Designing a minibinder against a Methylocystis chagasin domain protein

How does a small protein grip a surface that mixes proline rings, exposed backbone and a tryptophan with charges of both signs? It has to cover the nonpolar groups without leaving the polar ones short of partners. That is the problem posed by this site on the proteinase inhibitor I42 chagasin domain-containing protein from Methylocystis.

Target sequence: MVREMAIAALLLASPALADETLRLRPGASTTLRLSETPSTGYTWRLDTAASAGLDHLQIVDGGHQRGKNLPGAPGQRLWTLRARTPGTATIRFAYQRPWEPDPVETRAVVVEISP

Starting binder sequence: MEYYALVEDDNGNIIEVKSLKVEKLSDDRLLITIPSLYVKDAKDVEVTVVAYAKDEYIEVDVKKVEIKDGKLHIVIEAEDADKIEGFFIHLEKQ

Folding the sequences together gives this model.
Amino acid sequence: MVREMAIAALLLASPALADETLRLRPGASTTLRLSETPSTGYTWRLDTAASAGLDHLQIVDGGHQRGKNLPGAPGQRLWTLRARTPGTATIRFAYQRPWEPDPVETRAVVVEISP
Amino acid sequence: MEYYALVEDDNGNIIEVKSLKVEKLSDDRLLITIPSLYVKDAKDVEVTVVAYAKDEYIEVDVKKVEIKDGKLHIVIEAEDADKIEGFFIHLEKQ
């Protein structure tokens, strides 16, 4: 039987670049907090095309929560994740200005869902 | 002219506006128009505007704020107004 090491190794190396790994049971929820400063024009966006396994999750964009009560202050983008079914999801976020073609930062969150 | 903008209220809520209406008044003056659903009188709001070019911020000075026909009219002055690609606008209720 031929080895699948080359393909498996390359795919597994990509998940090793995850910025955070979460472990949830089906039905559990958690909130991700991604730091952002919208007064710079940058906000976090879900990159659905770069993400995988999203059918295992419900993802809700909770919007910006300002840290200090000052105009344009740094704060956090809130993302509520609810685990639906067992499996693995890789959620990719992009820190980007809406008028620019490329993000300046990306973030990967792996969610492992098991009973 | 229409621009992308991020509009922040005094609670920190941010709304992305994909087609912010902006009219050129002169070489260095622009009129920004947004709905005034949150304020009834221009004196009840303090407005902060930041403008962005490709790789830099554009220095902006807010010259006038008024409410007209249910809309907030913001006049800004910017030296390199033709380079602006987007805005951040903060609305602080008094």

All structures and binding outcomes described here are computed, not measured.

On the target, Pro38, Ser39 and Thr40 form a short helical stretch. One loop carries Pro71 and Gly72, another carries Arg97, Pro98, Trp99 and Glu100, and strands contribute Thr43, His64 and Arg66. The binder meets this surface mainly with side chains from its own strands. Each round makes one or more replacements in the template, meaning the best binder so far. Target residues are identified as such, and all others belong to the binder.

1. What happens on changing glycine 12 to asparagine, tyrosine 57 to asparagine and glutamate 92 to methionine? Result: Predicted affinity falls, and the starting design remains the template. Gly12 in strand 2 only grazes target His64 and Arg66, Glu92 in strand 8 grazes target Pro71, and Tyr57 lies in a loop with no lasting contact. The variant cannot be placed reliably on the target, and such faint contacts do not explain the loss.

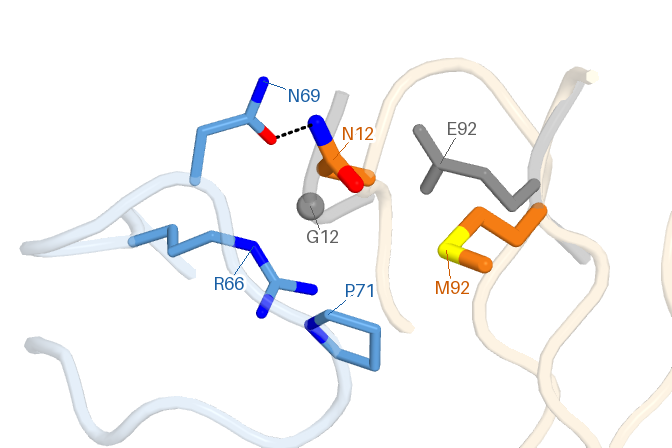
Glycine 12 to asparagine and glutamate 92 to methionine are shown with old side chains in gray, new ones in orange, and target Arg66, Asn69 and Pro71 in blue. Dashes in these pictures mark polar contacts in a single prediction; a bond that most other predictions lack is treated as absent in the text.

2. How does the binder respond to glycine 86 to glutamate? Result: Predicted affinity is lower, so the replacement is dropped. Gly86 in strand 8 brushes target Trp99, and the variant has no dependable bound structure. A charged side chain where there was none needs both room and polar partners, which this template may not supply.

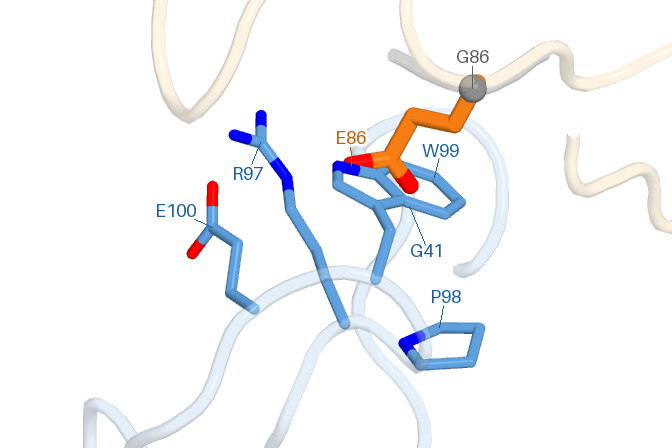
Glycine 86 to glutamate is laid onto the template's pose beside target Arg97, Pro98, Trp99 and Glu100.

3. What is the effect of histidine 90 to valine? Result: Predicted affinity rises, and this design becomes the template. Both side chains rest against target Pro71 from strand 8. With valine, Glu8 and Glu92 also settle against that proline, while Asp10 loses a backbone hydrogen bond to target Arg66. Valine is compact, nonpolar and well suited to strands, so it plausibly matches the proline ring while leaving its neighbours space to approach.

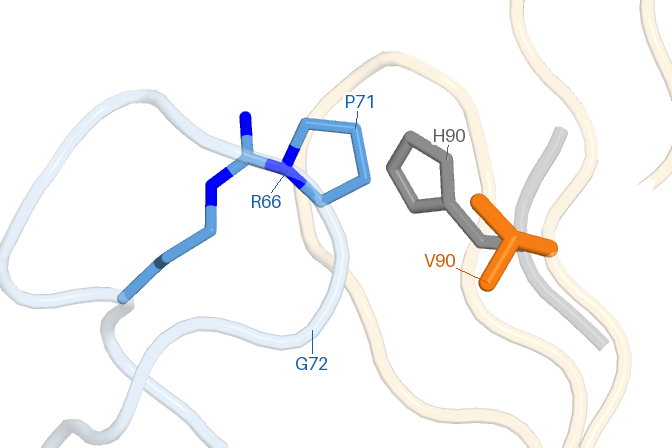
Histidine 90 to valine is shown with target Arg66, Pro71 and Gly72.

4. What follows from glutamate 8 to aspartate, glutamate 16 to histidine and phenylalanine 87 to arginine? Result: The combination is expected to reduce affinity and is not kept. In the template, Glu8 in strand 1 forms a salt bridge with target Arg66, lies against target Pro71 and hydrogen bonds to the backbone of target Gly72. Glu16 in strand 2 pairs with target Arg45 and touches target Pro98, while Phe87 only skims target Trp99. The variant's placement is uncertain, but shortening one acid and removing the other could weaken both salt bridges.

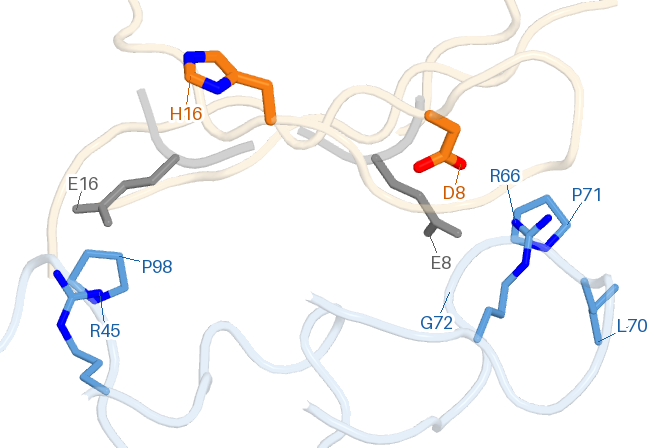
Glutamate 8 to aspartate and glutamate 16 to histidine are overlaid on the template's pose with target Arg45, Arg66, Pro71, Gly72 and Pro98.

5. With Val90 in place, what does glycine 86 to glutamate do? Result: Predicted affinity falls sharply, and the template stands. As in round 2, the glycine's light contact with target Trp99 gives way to a complex that cannot be modelled with confidence. Val90 apparently does nothing to help accommodate the acid.

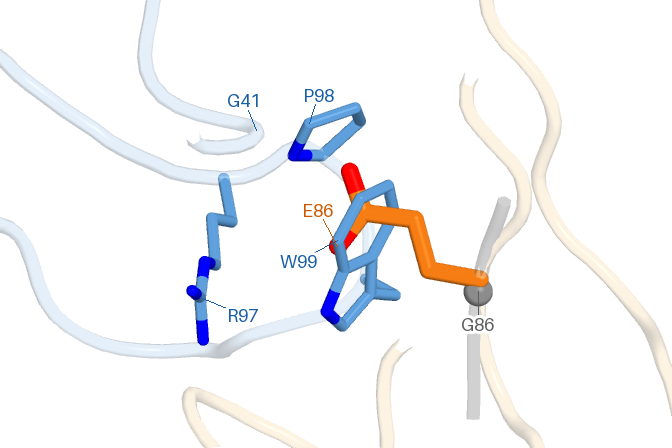
Glycine 86 to glutamate is superimposed on the template's pose near target Gly41, Arg97, Pro98 and Trp99.

6. How does the design fare with leucine 6 to tyrosine, isoleucine 14 to tyrosine and glutamate 16 to aspartate? Result: By the model it is far less likely to bind, and it is set aside. Leu6 in strand 1 covers target Pro38, Gly41 and Thr43, and Ile14 in strand 2 meets target Pro38 and His64. No convincing arrangement emerges for the variant. Two large rings may crowd this patch, and aspartate may fall short of target Arg45, but the effects cannot be separated.

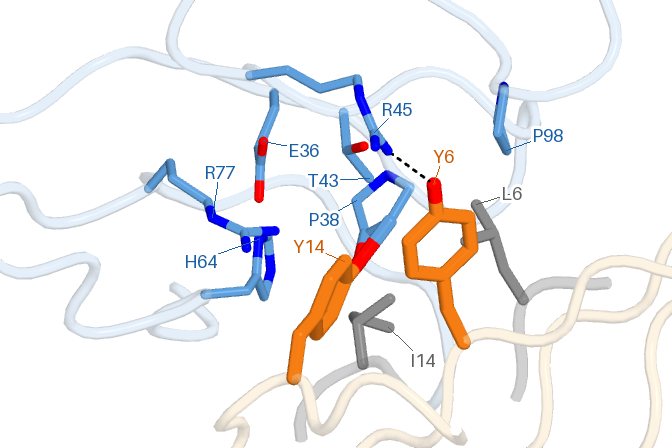
Leucine 6 to tyrosine and isoleucine 14 to tyrosine appear with target Pro38, Thr43, Arg45 and His64.

7. What comes of tyrosine 52 to arginine? Result: Predicted affinity decreases, so the template keeps its tyrosine. From strand 5, Tyr52 hydrogen bonds to the backbone of target Ser39 and leans on target Thr40 and Trp99. Arginine retains only the threonine contact and brings a positive charge near target Arg97. The binder also shifts: Leu6, Ile14 and Thr48 gain contacts with target Trp99, Thr43 and Pro71, respectively, while Tyr4, Leu6 and Glu8 lose theirs with target Pro98, Pro38 and Pro71. The lost hydrogen bond and an unbalanced charge are likely costs.

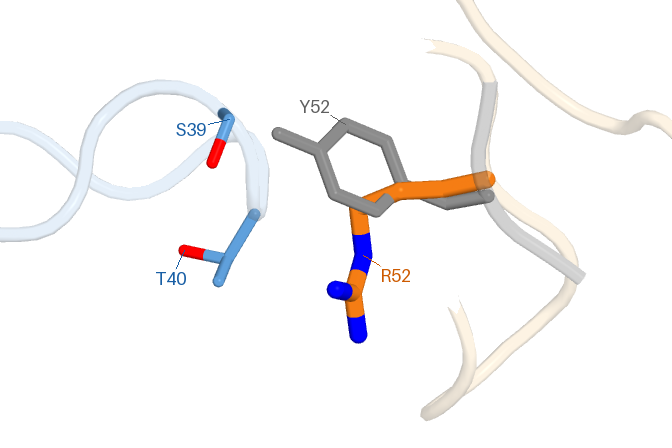
Tyrosine 52 to arginine is shown by target Ser39 and Thr40, with the old binder laid onto the new pose.

8. What do glutamate 8 to isoleucine, glycine 12 to tryptophan and phenylalanine 88 to tyrosine do together? Result: Predicted affinity is much lower, and none is carried forward from this round. Isoleucine cannot reproduce the polar bonds of Glu8, and tryptophan adds bulk where Gly12 skirts target His64 and Arg66. Phe88 in strand 8 sits against target Pro38 and Ser39. Without a trustworthy structure or separate tests, the share of each replacement is unclear.

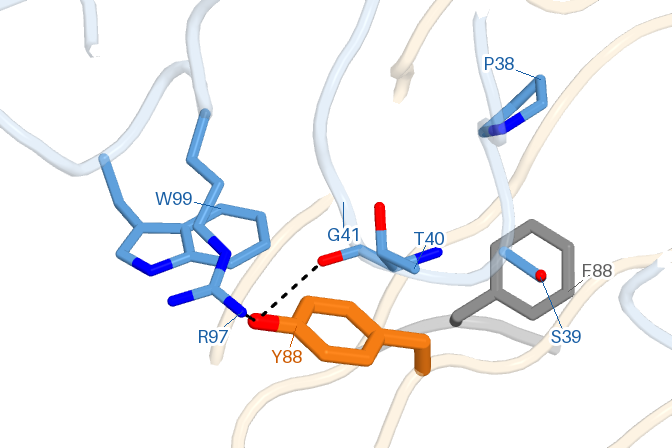
Phenylalanine 88 to tyrosine is drawn with target Pro38, Ser39, Thr40, Arg97 and Trp99.

9. What is the outcome of serine 36 to alanine with aspartate 82 to serine? Result: Predicted affinity is essentially unchanged, and the template stays. Both positions lie in binder loops and make no persistent contact with the target before or after, which probably explains the tolerance.

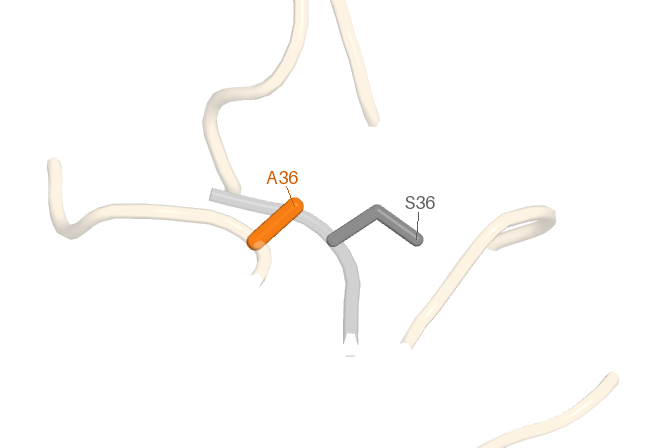
Serine 36 to alanine is shown, with no target residue near enough to draw.

10. What does phenylalanine 88 to tyrosine do alone? Result: It is expected to reduce affinity and is not adopted here. Either ring lies against target Pro38 and Ser39, so the contacts do not reveal why the added hydroxyl is unfavorable in this template.

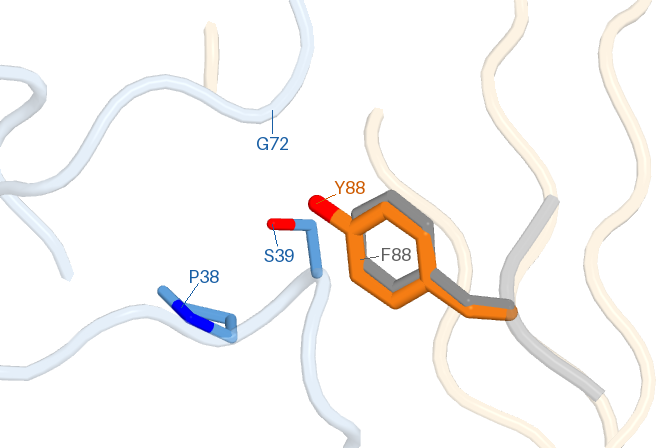
Phenylalanine 88 to tyrosine is seen beside target Pro38, Ser39 and Gly72.

11. How do glutamate 8 to tyrosine, glutamate 16 to aspartate and valine 90 to tryptophan affect the design? Result: Predicted affinity decreases steeply, leaving the template as it is. The replacements remove the charge paired with target Arg66, shorten the acid paired with target Arg45 and put a large indole where valine meets target Pro71. Any of these could contribute, and the new contacts are too uncertain to describe.

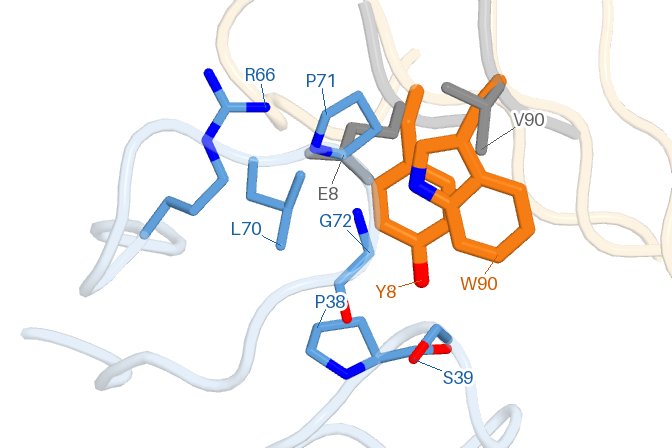
Glutamate 8 to tyrosine and valine 90 to tryptophan are laid onto the template's pose with target Pro38, Arg66, Pro71 and Gly72.

12. What about valine 90 to phenylalanine? Result: The variant is less likely to bind, by the model, and Val90 stays. Phenylalanine still touches target Pro71, as histidine and valine do. Since both rings fare worse than valine, compact shape seems to matter more here than added nonpolar surface.

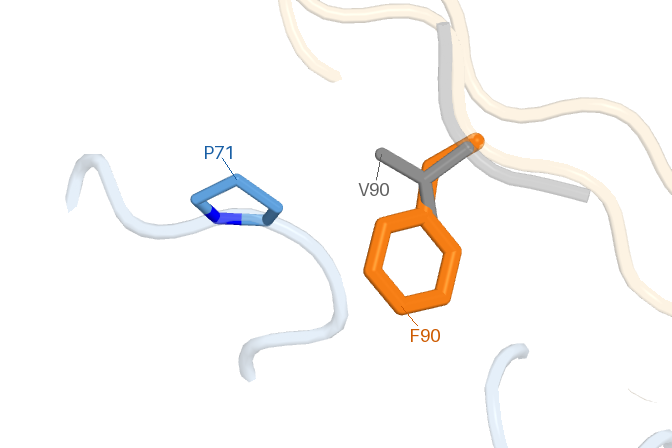
Valine 90 to phenylalanine is shown next to target Pro71.

13. What results from glutamate 8 to lysine, lysine 54 to aspartate and valine 60 to phenylalanine? Result: Predicted affinity falls a long way, and the set is discarded. Lys54 and Val60 occupy loops with no stable hold on the target, whereas Glu8 pairs with target Arg66. Reversing that charge is the most obvious suspect, although it is not tested alone and the variant finds no well-defined position.

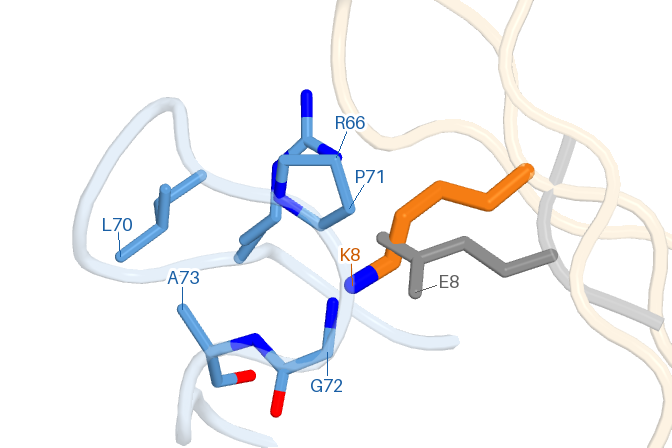
Glutamate 8 to lysine is overlaid on the template's pose with target Arg66, Leu70, Pro71 and Gly72.

14. What happens with methionine 1 to glycine, glutamate 85 to lysine and phenylalanine 88 to tyrosine? Result: Predicted affinity is higher, and all three enter the template. Position 1 still makes no regular contact, Lys85 in strand 8 lies against target Trp99 as the glutamate does, and Tyr88 keeps target Pro38 and Ser39. These unchanged contacts do not explain the gain. Glu85 is near target Glu100 in the starting design, so relief of repulsion is one possibility. Tyr88 alone is unfavorable in round 10, which suggests that the benefit comes from its companions or from the combination.

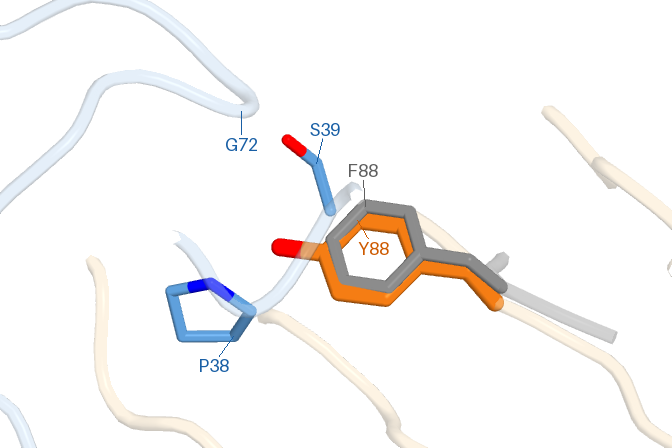
Phenylalanine 88 to tyrosine appears with target Pro38, Ser39 and Gly72.

15. How does the binder take glutamate 8 to aspartate, aspartate 10 to arginine and phenylalanine 87 to tryptophan? Result: Together they are expected to reduce affinity greatly, so the template is retained. The shorter acid may struggle to reach target Arg66 and Gly72, and loop position 10 turns positive at the edge of that same arginine. Phe87 has only a glancing contact with target Trp99. With the variant's binding mode unresolved, these explanations remain tentative.

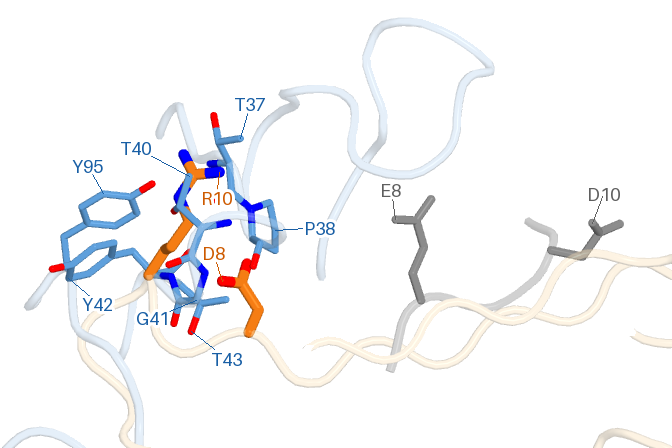
Aspartate 10 to arginine and glutamate 8 to aspartate are laid onto the template's pose, with target Pro38, Thr40, Tyr42 and Tyr95 among the residues drawn.

16. What is the effect of tyrosine 4 to histidine, leucine 6 to isoleucine and asparagine 11 to phenylalanine? Result: Predicted affinity is far lower, and the replacements are dropped. Tyr4 covers target Pro98 and Trp99, Leu6 covers target Pro38, Gly41 and Thr43, and loop residue Asn11 just reaches target Arg66. A smaller, more polar ring at 4 and altered branching at 6 could spoil the fit of strand 1, though there is no reliable complex to confirm it.

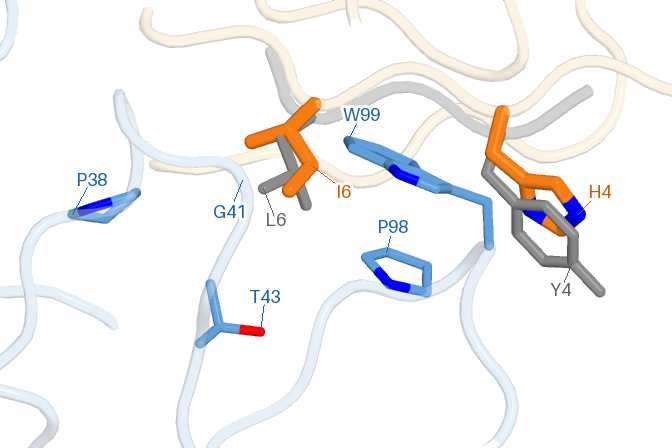
Leucine 6 to isoleucine and tyrosine 4 to histidine are shown with target Pro38, Gly41, Thr43, Pro98 and Trp99.

17. What follows from tyrosine 52 to arginine with glycine 86 to glutamate? Result: Predicted affinity increases greatly, and the pair joins the template. Where glycine only brushes target Trp99, Glu86 lies against it, hydrogen bonds to it and forms a salt bridge with target Arg97. Arg52 gives up the tyrosine's contact with that tryptophan, but hydrogen bonds to the backbone of both target Ser39 and Thr40 while still resting on the threonine. As the binder shifts, Leu6 moves from target Pro38 to target Pro98 and Trp99, and Gly12 bonds backbone to backbone with target His64. Tyr4 releases target Pro98, and Glu8 releases target Pro71. Each replacement alone lowers predicted affinity in earlier templates, so their opposite charges may balance one another, offsetting the nearness of Arg52 to target Arg97 and of Glu86 to target Glu100. The replacements from round 14 may also help.

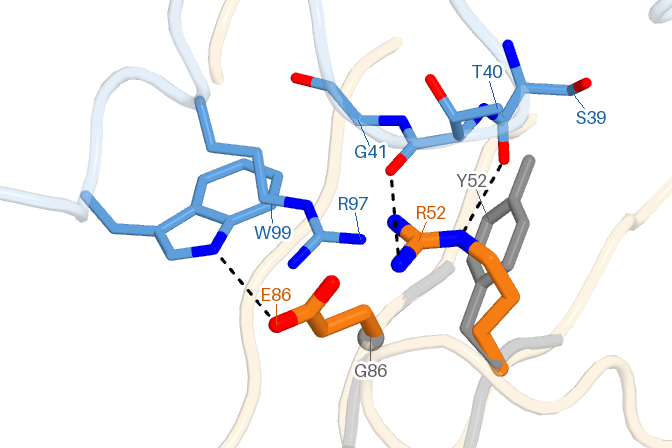
Tyrosine 52 to arginine and glycine 86 to glutamate are shown with target Ser39, Thr40, Arg97 and Trp99, the old binder laid onto the new pose.

18. What comes of alanine 5 to methionine, glutamate 16 to methionine and tyrosine 88 to histidine? Result: By the model, this design is much less likely to bind, and the template holds. Ala5 in strand 1 hardly meets target Trp99, Glu16 now lies along target Pro98 and Trp99, and Tyr88 spans target Pro38, Ser39 and Gly72. Histidine may cover that patch less well, or the methionines may disturb the fit near the tryptophan. The variant yields no clear bound structure to settle the matter.

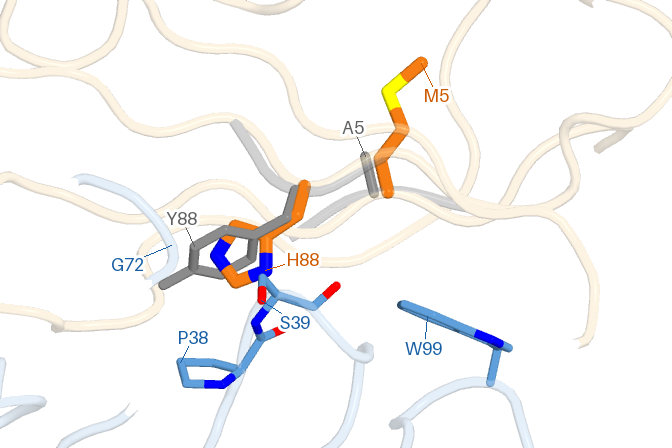
Tyrosine 88 to histidine and alanine 5 to methionine are overlaid on the template's pose with target Pro38, Ser39, Gly72 and Trp99.

The best design overall comes from round 17 and differs from the start by Gly1, Arg52, Lys85, Glu86, Tyr88 and Val90. Its predicted affinity is far higher than that of the starting design, and its interface is modelled with confidence.

Final binder sequence: GEYYALVEDDNGNIIEVKSLKVEKLSDDRLLITIPSLYVKDAKDVEVTVVARAKDEYIEVDVKKVEIKDGKLHIVIEAEDADKIKEFYIVLEKQ

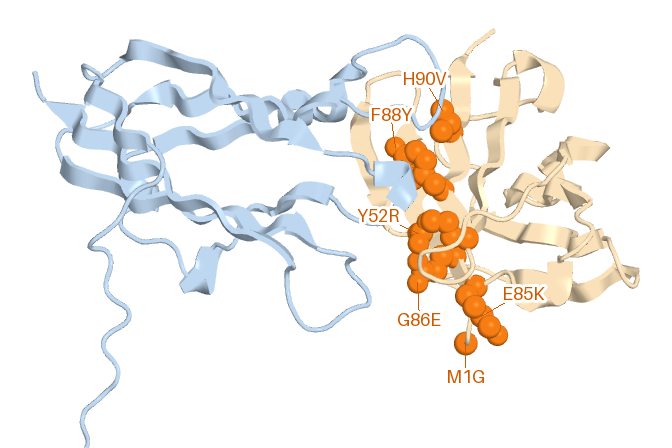
The whole final complex shows the target in pale blue and the binder in pale orange, with side chains that differ from the start as orange spheres.

The predictions favor a binder that covers the target's prolines and tryptophan with closely fitted side chains. Tyr4, Leu6 and Glu16 lie on the target's Pro98 and Trp99 patch, while Ile14 and an aromatic ring at 88 meet target Pro38. At position 90, facing target Pro71, compact valine is preferred to histidine or phenylalanine.

Among polar groups, the predictions favor Arg52 and Glu86 together, the first bonding to the backbone of target Ser39 and Thr40 and the second engaging target Arg97 and Trp99. In the final model, Asp55 also pairs with target Arg97, Lys54 makes a backbone hydrogen bond to it, Glu8 and Glu92 pair with target Arg66, and Gly12 bonds to the backbone of target His64.

The predictions argue against introducing Arg52 or Glu86 alone. They also discourage replacing Glu8 or Glu16 and reshaping positions 4, 6 and 14, although that evidence comes only from rounds with several replacements at once.